# Reading an antibody interface on the flagella cluster protein, swap by swap

The starting design is an antibody Fv, a heavy variable domain (VH) paired with a light one (VL), aimed at the flagella cluster protein from Halorientalis. Every structure here, and every verdict on whether a swap helps or hurts binding, is a computed prediction that no experiment has checked.

Target: MEGYDELVSSLTPRQESDSVTIHQNTVGLACPACEEPFDNLIVCKDEYNSLELDFAMDLCTATHDGNPLLFTHKH
Starting design: VH: QVQLVQSGAEVKKPGSSVKVSCKASGGTFLFYYRSWVRQAPGQGLEWMGGILPYRGTTNYAQKFQGRVTITADESTSTAYMELSSLRSEDTAVYYCARVAMPGRYMRSLDVWGQGTMVTVSS VL: QSVLTQPPSVSGAPGQRVTISCTGGNSNIGAGNYVHWYQQLPGAAPKLLIYGNSNRASGVPDRFSGSQSGTSASLAITGLQADDEADYYCQSYDSSTRRLFFGGGTQLTVL

Backbone model:
């Protein structure tokens, strides 16, 4: 994904584990996939990834260096 | 700190074009929408249009459709607004601003440039 | 003709409270699109004052507050000071046209 490092460096790190990294959009950036507001970027690091979502949300997807990227949006 | 620095004042003849620059420093250039807003002397603020530099996606106010072109240059972190077929009514201060989207249905102009006076006279 | 309607002027005495209204319609404020407020001091660029109906921008004192109900929003200024003499603009997004709109502006005079 072009601009990945610039995007991630602008976001607030919230969670780091062996399987995922979660960054929060605390600054009001546009989603690179749909150009609408997004809440979090989830970087998936494993072959299989498991996420617990507390409520319904819309997802946009991208890839960077073979890793799935999930952009979460409030429904 | 986040700053938007605009090009200097211009005097133009009717029928010509003007291109105003807006150089951003601090924060990401690619992932904030950039808006252009003008203000004629003694008048209110008027949104002209904007661009998301990441994909170059533009949106223009109906009034300016066909006369305004907004572009962005990532290598210099600079947005541009070009207004063509100038008339005396286009005499105004032209502002650039950064659009923040802190939540769904929120699009606020959180950082403003200093403004560029464009005078159109014969 | 502005999509968002503001009174052209309001006035108040030092220390008093004033309010500035912003009235829109069903495709902007009434569609759940938030209202933002800008202060423009004489000779200056506008600056963001209130965003998301009621959130103060960084450095804005709590005597500035915003609210929204139905298709209208309001900016309230308490403890009015001479430095508050400025033009105030509301702004929202219109879902039907997918464009940003400012109100016509309100000139605040401190008497």
């Amino acid at each position: 994904m072009e601009g990945y490092d610039e995007l991630v460096s602008s976001l607030t790190p919230r969670q780091e584990s062996d399987s995922v990294t979660i960054h929060q959009n605390t600054v009001g950036l546009a989603c690179p996939a749909c150009e609408e507001p997004f809440d979090n970027l989830i970087v998936c690091k494993d072959e299989y990834n498991s996420l617990e979502l507390d409520f319904a949300m819309d997802l946009c997807t991208a890839t960077h260096d073979g890793n799935p990227l999930l952009f979460t949006h409030k429904h | 700190q986040v700053q938007l620095v605009q090009s200097g004042a211009e005097v133009k003849k009717p029928g010509s074009s003007v291109k105003v620059s807006c150089k951003a420093s601090g924060g990401t250039f690619l992932f904030y929408y950039r808006s252009w807003v003008r203000q004629a002397p003694g008048q209110g603020l008027e949104w002209m249009g904007g661009i998301l530099p990441y994909r170059g996606t533009t949106n223009y106010a109906q009034k300016f459709q066909g006369r305004v072109t907004i572009t962005a240059d990532e290598s210099t972190s600079t947005a541009y607004m070009e207004l063509s077929s100038l008339r005396s009514e286009d005499t105004a201060v032209y502002y650039c601003a950064r659009v923040a989207m802190p939540g769904r249905y929120m699009r606020s102009l959180d950082v403003w440039g200093q403004g560029t006076m464009v005078t159109v006279s014969s | 003709q502005s999509v968002l309607t503001q009174p052209p002027s309001v006035s108040g005495a030092p220390g008093q409270r004033v309010t500035i209204s912003c009235t829109g319609g069903n495709s902007n404020i009434g569609a759940g699109n938030y209202v933002h407020w800008y202060q423009q001091l004489p000779g200056a660029a506008p600056k963001l004052l209130i965003y998301g109906n009621s959130n103060r921008a960084s450095g804005v004192p709590d005597r500035f507050s915003g609210s929204q109900s139905g298709t209208s929003a309001s900016l309230a200024i308490t403890g009015l000071q001479a430095d508050d003499e400025a033009d105030y603009y509301c702004q929202s997004y219109d879902s039907s046209t997918r464009r940003l709109f400012f109100g016509g502006g309100t000139q605040l005079t401190v008497l």

Residues are numbered sequentially along each chain. VH does most of the work, through its three binding loops, H1, H2 and H3. In H1, T28, F29 and L30 meet target E6, F31 sits among G3, L7, L29 and P32, and Y32 covers V27 and L29. In H2, L52 packs on A30 and E35, Y54 on E2 and P32, while R55 hydrogen-bonds to the backbone of P32. In H3, M101 touches A30 and P37, R104 reaches the backbone of K74 and H75, and R107 forms a salt bridge with E36. This design is the first reference; a swap is carried forward only when its design replaces the reference.

1. What happens if H1 takes VH F29->H and L30->Y while H2 takes R55->Y? The design scores far below the reference, which stays. The model finds no placement it trusts, so there are no new contacts to compare. In the reference, F29 and L30 bond to E6 through their backbones, L30 also packs there, and R55 holds the backbone of P32. Tyrosine lacks arginine's positive charge, which may matter at 55, but the three swaps cannot be separated.

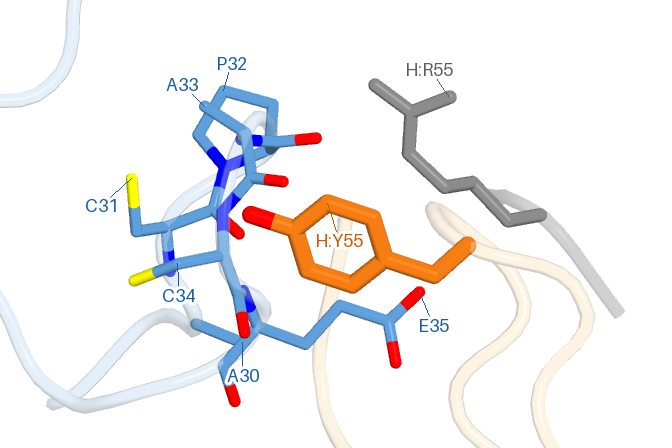
Close-up of VH R55->Y laid onto the earlier design's pose, with the old side chain gray, the new one orange, and target residues A30, C31, P32, A33, C34 and E35 blue. Dashes in these pictures mark polar contacts in a single prediction; the text goes by what most predictions agree on, which may be fewer bonds.

2. Can positive charge replace aromatic rings, with VH Y32->R in H1, Y54->R in H2, and G103->L and R104->K in H3? This design is predicted to bind much worse, and the reference stands. Again no reliable pose emerges. Y32 had packed on V27 and L29, and Y54 on E2 and P32; arginine offers no aromatic ring for those surfaces, a likely but unproven part of the loss. G103 had only grazed P37, and R104K keeps the charge, so their shares are unclear.

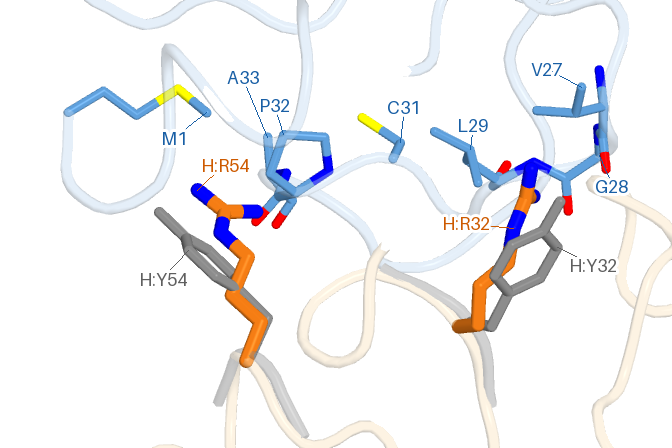
Close-up of VH Y32->R and Y54->R laid onto the earlier design's pose, near target M1, V27, G28, L29, C31, P32 and A33.

3. How do changes of size fare, with VH F31->V in H1, Y54->W in H2, and M101->F and R104->H in H3? The predicted effect is strongly negative, so nothing is carried forward. The variant has no dependable pose. F31 had filled the space among G3, L7, L29 and P32, and valine's smaller side chain probably covers less of it. M101 had packed on A30 and P37, but whether phenylalanine could do so here remains unknown.

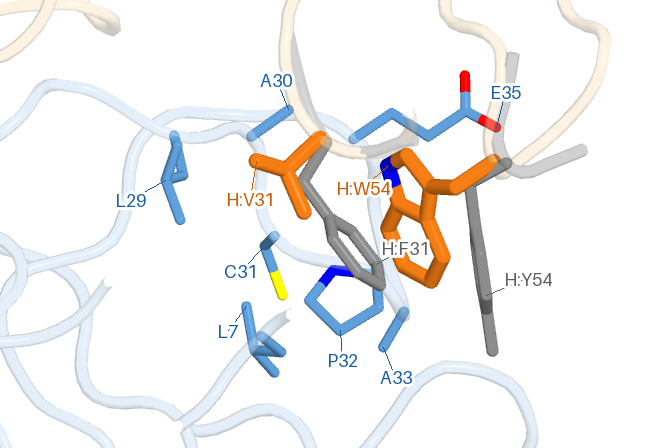
Close-up of VH F31->V and Y54->W laid onto the earlier design's pose, near target L7, L29, A30, C31, P32, A33 and E35.

4. What if VH takes L30->Y and Y32->D in H1, plus R107->K in H3? It ranks far lower than the reference, which is kept. No contacts can be read with confidence. Aspartate is small and charged, so it is a poor substitute for the tyrosine that covered nonpolar V27 and L29. R107K preserves the positive charge that faced E36, so loss of charge would not explain any harm from that swap.

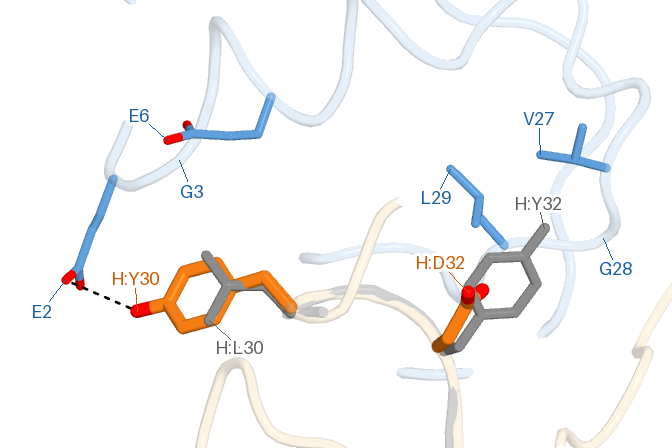
Close-up of VH L30->Y and Y32->D, near target E2, G3, E6, V27, G28 and L29.

5. Does a greasier side chain suit the start of H1, with VH T28->L alone? The design is predicted to bind worse, and the threonine stays. T28 had hydrogen-bonded to E6 and packed on E6 and L29. Leucine keeps the packing and adds S10, but cannot make the side-chain hydrogen bond. Losing that polar partner for a charged glutamate is a plausible reason, and the neighboring L30 also stops packing on E6. New contacts from Y32 and P102 to G28 do not make up for it.

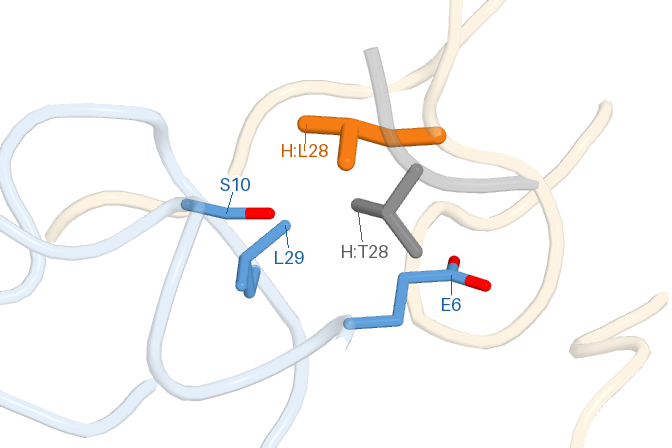
Close-up of VH T28->L, near target E6, S10 and L29.

6. At the far edge of H3, can a large ring do arginine's job, with VH R104->W alone? It scores below the reference, so R104 remains. The arginine had hydrogen-bonded to the backbone of K74 and H75; the tryptophan only packs on K74. Trading those polar contacts for a ring against a charged lysine seems a poor exchange. The backbone bond from L30 to E6 disappears as well, though the contacts do not show why.

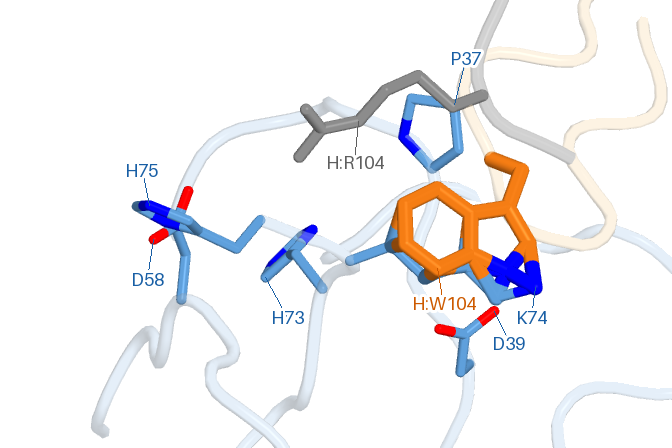
Close-up of VH R104->W, near target P37, D39, D58, H73, K74 and H75.

7. If F31 fills its site well, would a bigger aromatic fill it better, with VH F31->W alone? This swap is predicted to diminish binding severely, and F31 stays. With no trustworthy pose, its new contacts are unknown. Phenylalanine had packed among G3, L7, L29 and P32, with a backbone bond to A30. Tryptophan is also aromatic, so its extra bulk is the likelier problem.

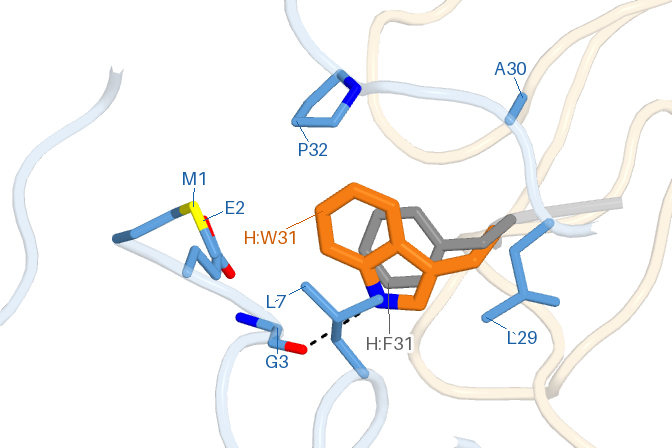
Close-up of VH F31->W, near target M1, E2, G3, L7, L29, A30 and P32.

8. What does added acid do, with VH L30->D in H1 and L52->F and Y54->E in H2? The design ranks far below the reference, which is unchanged. The model cannot settle on a pose. L30 had met E6 and Y54 had met E2, so both new acids would start near negative charge, and repulsion is a reasonable suspect. The verdict on L52F is hidden by its companions.

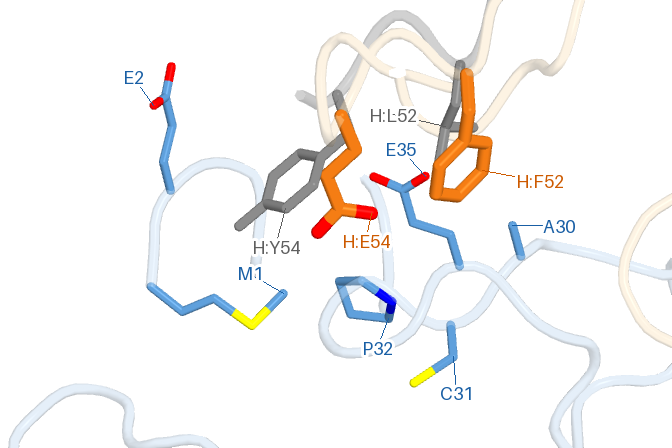
Close-up of VH Y54->E and L52->F laid onto the earlier design's pose, near target M1, E2, A30, C31, P32 and E35.

9. What if VH T28->L and L52->F are joined by VL Y93->G and S96->D in the third light-chain loop, L3? This design is predicted to bind better, and all four swaps enter the new reference. F52 keeps A30 and E35 and adds C31 and P32, as a larger aromatic side chain might. R55 now forms a salt bridge with E35. L28 packs on E6 and S10 but no longer hydrogen-bonds through its side chain. Neither VL position touches the target steadily, before or after. The gain belongs to the set, not to any one swap.

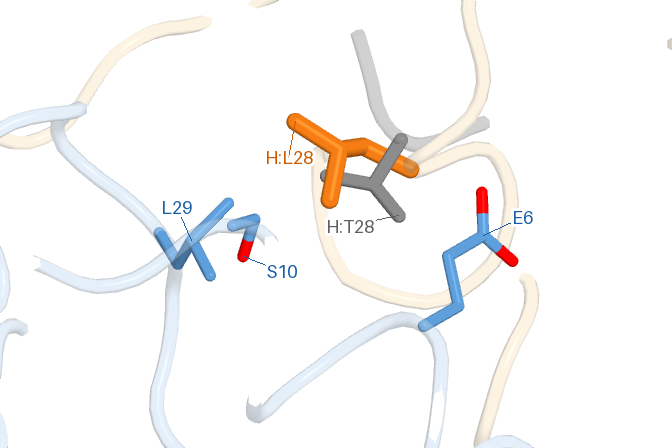
Close-up of VH T28->L, near target E6, S10 and L29.

10. Can more polar side chains help, with VH G27->R in H1, Y54->N in H2 and P102->H in H3? The predicted effect is negative, and the reference holds. R27 gains packing on E6 and a hydrogen bond to S9, and H102 packs on G28. Meanwhile N54 keeps P32 but loses E2, consistent with its smaller side chain, and F31 loses M1. The new contacts evidently do not compensate, though the blame cannot be divided.

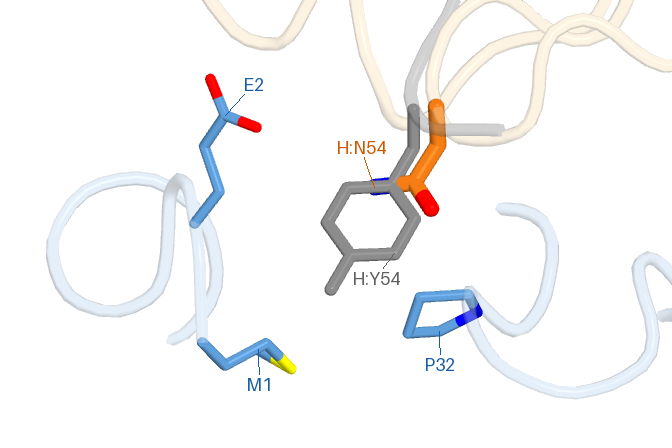
Close-up of VH Y54->N, near target M1, E2 and P32.

11. How does the site respond to VH L30->K in H1, F52->H and R55->L in H2, and VL R98->H in L3? It is predicted to bind far worse, and none of these swaps is kept. No pose is reliable. In the reference, R55 and VL R98 both form salt bridges with E35, and R98 also pairs with E36. Leucine cannot carry that charge and histidine carries it less dependably, so weakened pairing with the acids is a fair inference.

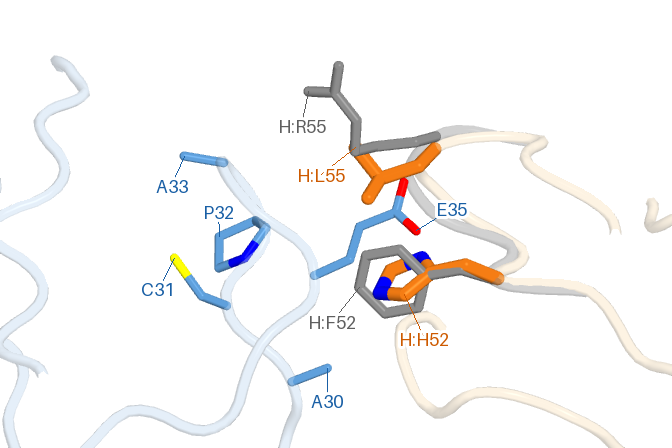
Close-up of VH F52->H and R55->L laid onto the earlier design's pose, near target A30, C31, P32, A33 and E35.

12. What does an aromatic residue do in the middle of H3, with VH P102->Y alone? The design scores above the reference and replaces it, carrying Y102 forward. The proline had hardly met G28, whereas the tyrosine packs on both V27 and G28. Its larger aromatic surface probably explains the gain, and here no other swap shares the credit.

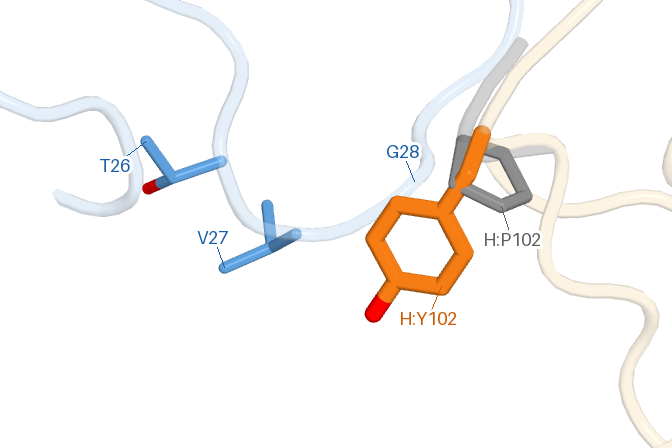
Close-up of VH P102->Y, near target T26, V27 and G28.

13. Can the improved loops take VH L28->I in H1, F52->V and R55->Y in H2, and Y102->R in H3? This design ranks far lower, so the reference keeps its residues. The prediction offers no confident arrangement. F52 had spread over A30, C31, P32 and E35, and Y102 over V27 and G28; valine and arginine both give up an aromatic ring. R55Y also removes the charge paired with E35. Any of these may contribute.

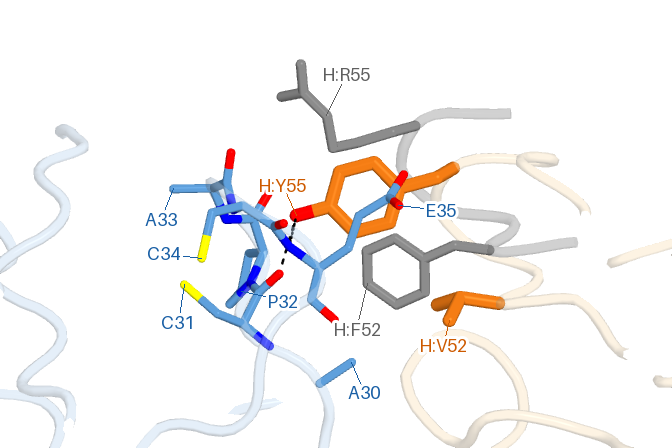
Close-up of VH R55->Y and F52->V, near target A30, C31, P32, A33, C34 and E35.

14. What if VH L28 returns to threonine (L28->T), alongside A100->V in H3 and VL G32->D in the first light-chain loop, L1? The combination is predicted to boost binding, and all three swaps join the new reference. T28 regains its side-chain hydrogen bond to E6, and F29 and L30 regain their backbone bonds there. A polar residue beside a charged one fits this result. V100 only skims V27 and G28, and VL D32 has no steady contact, so the contacts show little of what either adds.

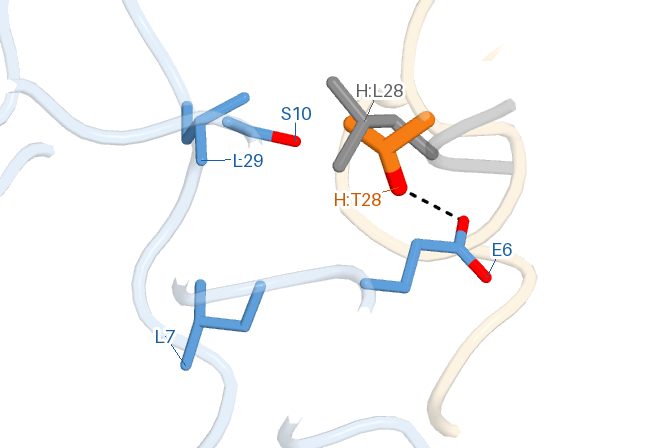
Close-up of VH L28->T, near target E6, L7, S10 and L29.

15. Can H1 and H3 be trimmed, with VH L30->S, Y32->F and M101->S? The design is predicted to bind far worse, and the reference is retained. Here a pose can be read. S30 keeps the backbone bond to E6 but not the packing, F32 keeps its packing but loses the hydrogen bond to the backbone of V27, and S101 no longer packs on A30. Less nonpolar contact and a missing polar one plausibly add up. A new salt bridge from R104 to E36 does not rescue it.

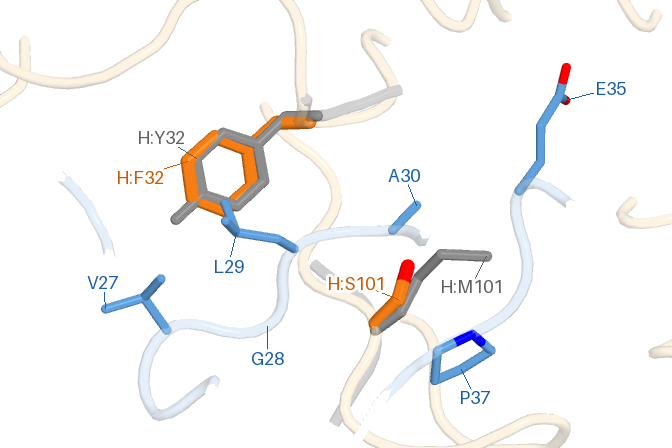
Close-up of VH M101->S and Y32->F, near target V27, G28, L29, A30, E35 and P37.

The overall best is therefore the design from question 14, predicted to bind far better than the start. It differs by VH L52->F, A100->V and P102->Y, and by VL G32->D, Y93->G and S96->D; T28 is back to its original threonine.

Final design: VH: QVQLVQSGAEVKKPGSSVKVSCKASGGTFLFYYRSWVRQAPGQGLEWMGGIFPYRGTTNYAQKFQGRVTITADESTSTAYMELSSLRSEDTAVYYCARVVMYGRYMRSLDVWGQGTMVTVSS VL: QSVLTQPPSVSGAPGQRVTISCTGGNSNIGADNYVHWYQQLPGAAPKLLIYGNSNRASGVPDRFSGSQSGTSASLAITGLQADDEADYYCQSGDSDTRRLFFGGGTQLTVL

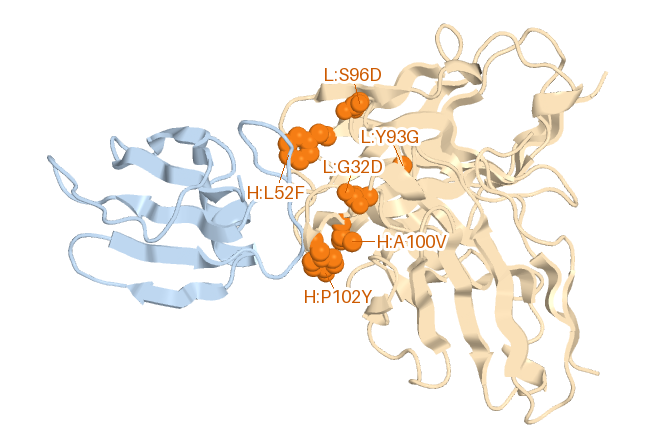
The whole final complex, target pale blue and binder pale orange, with the side chains that differ from the start as orange spheres.

What does this target want from a binder? The predictions favor a mostly aromatic and nonpolar VH surface over the loop from V27 to P32, edged with polar and positive groups. The clearest lessons come from swaps made alone: phenylalanine rather than tryptophan at 31, tyrosine rather than proline at 102, and arginine rather than tryptophan at 104. At 28, threonine beats leucine alone in the starting design, and its later return accompanies a gain.

Other preferences are less certain because swaps came together. Tyrosine looks best kept at 32 and 54, leucine at 30 and methionine at 101, since every design that changes them falls behind. Phenylalanine at 52 belongs to the best design, but its own effect is never isolated. Arginine at VH 55 and VL 98 suits acidic E35, and R107 suits E36.

What should be avoided? The predictions advise against placing acids near E2 and E6, removing positive charge near E35 and E36, or shrinking the side chains that cover the V27 to P32 loop. They also warn that a new contact is no guarantee of a gain: several designs add contacts and still fall behind.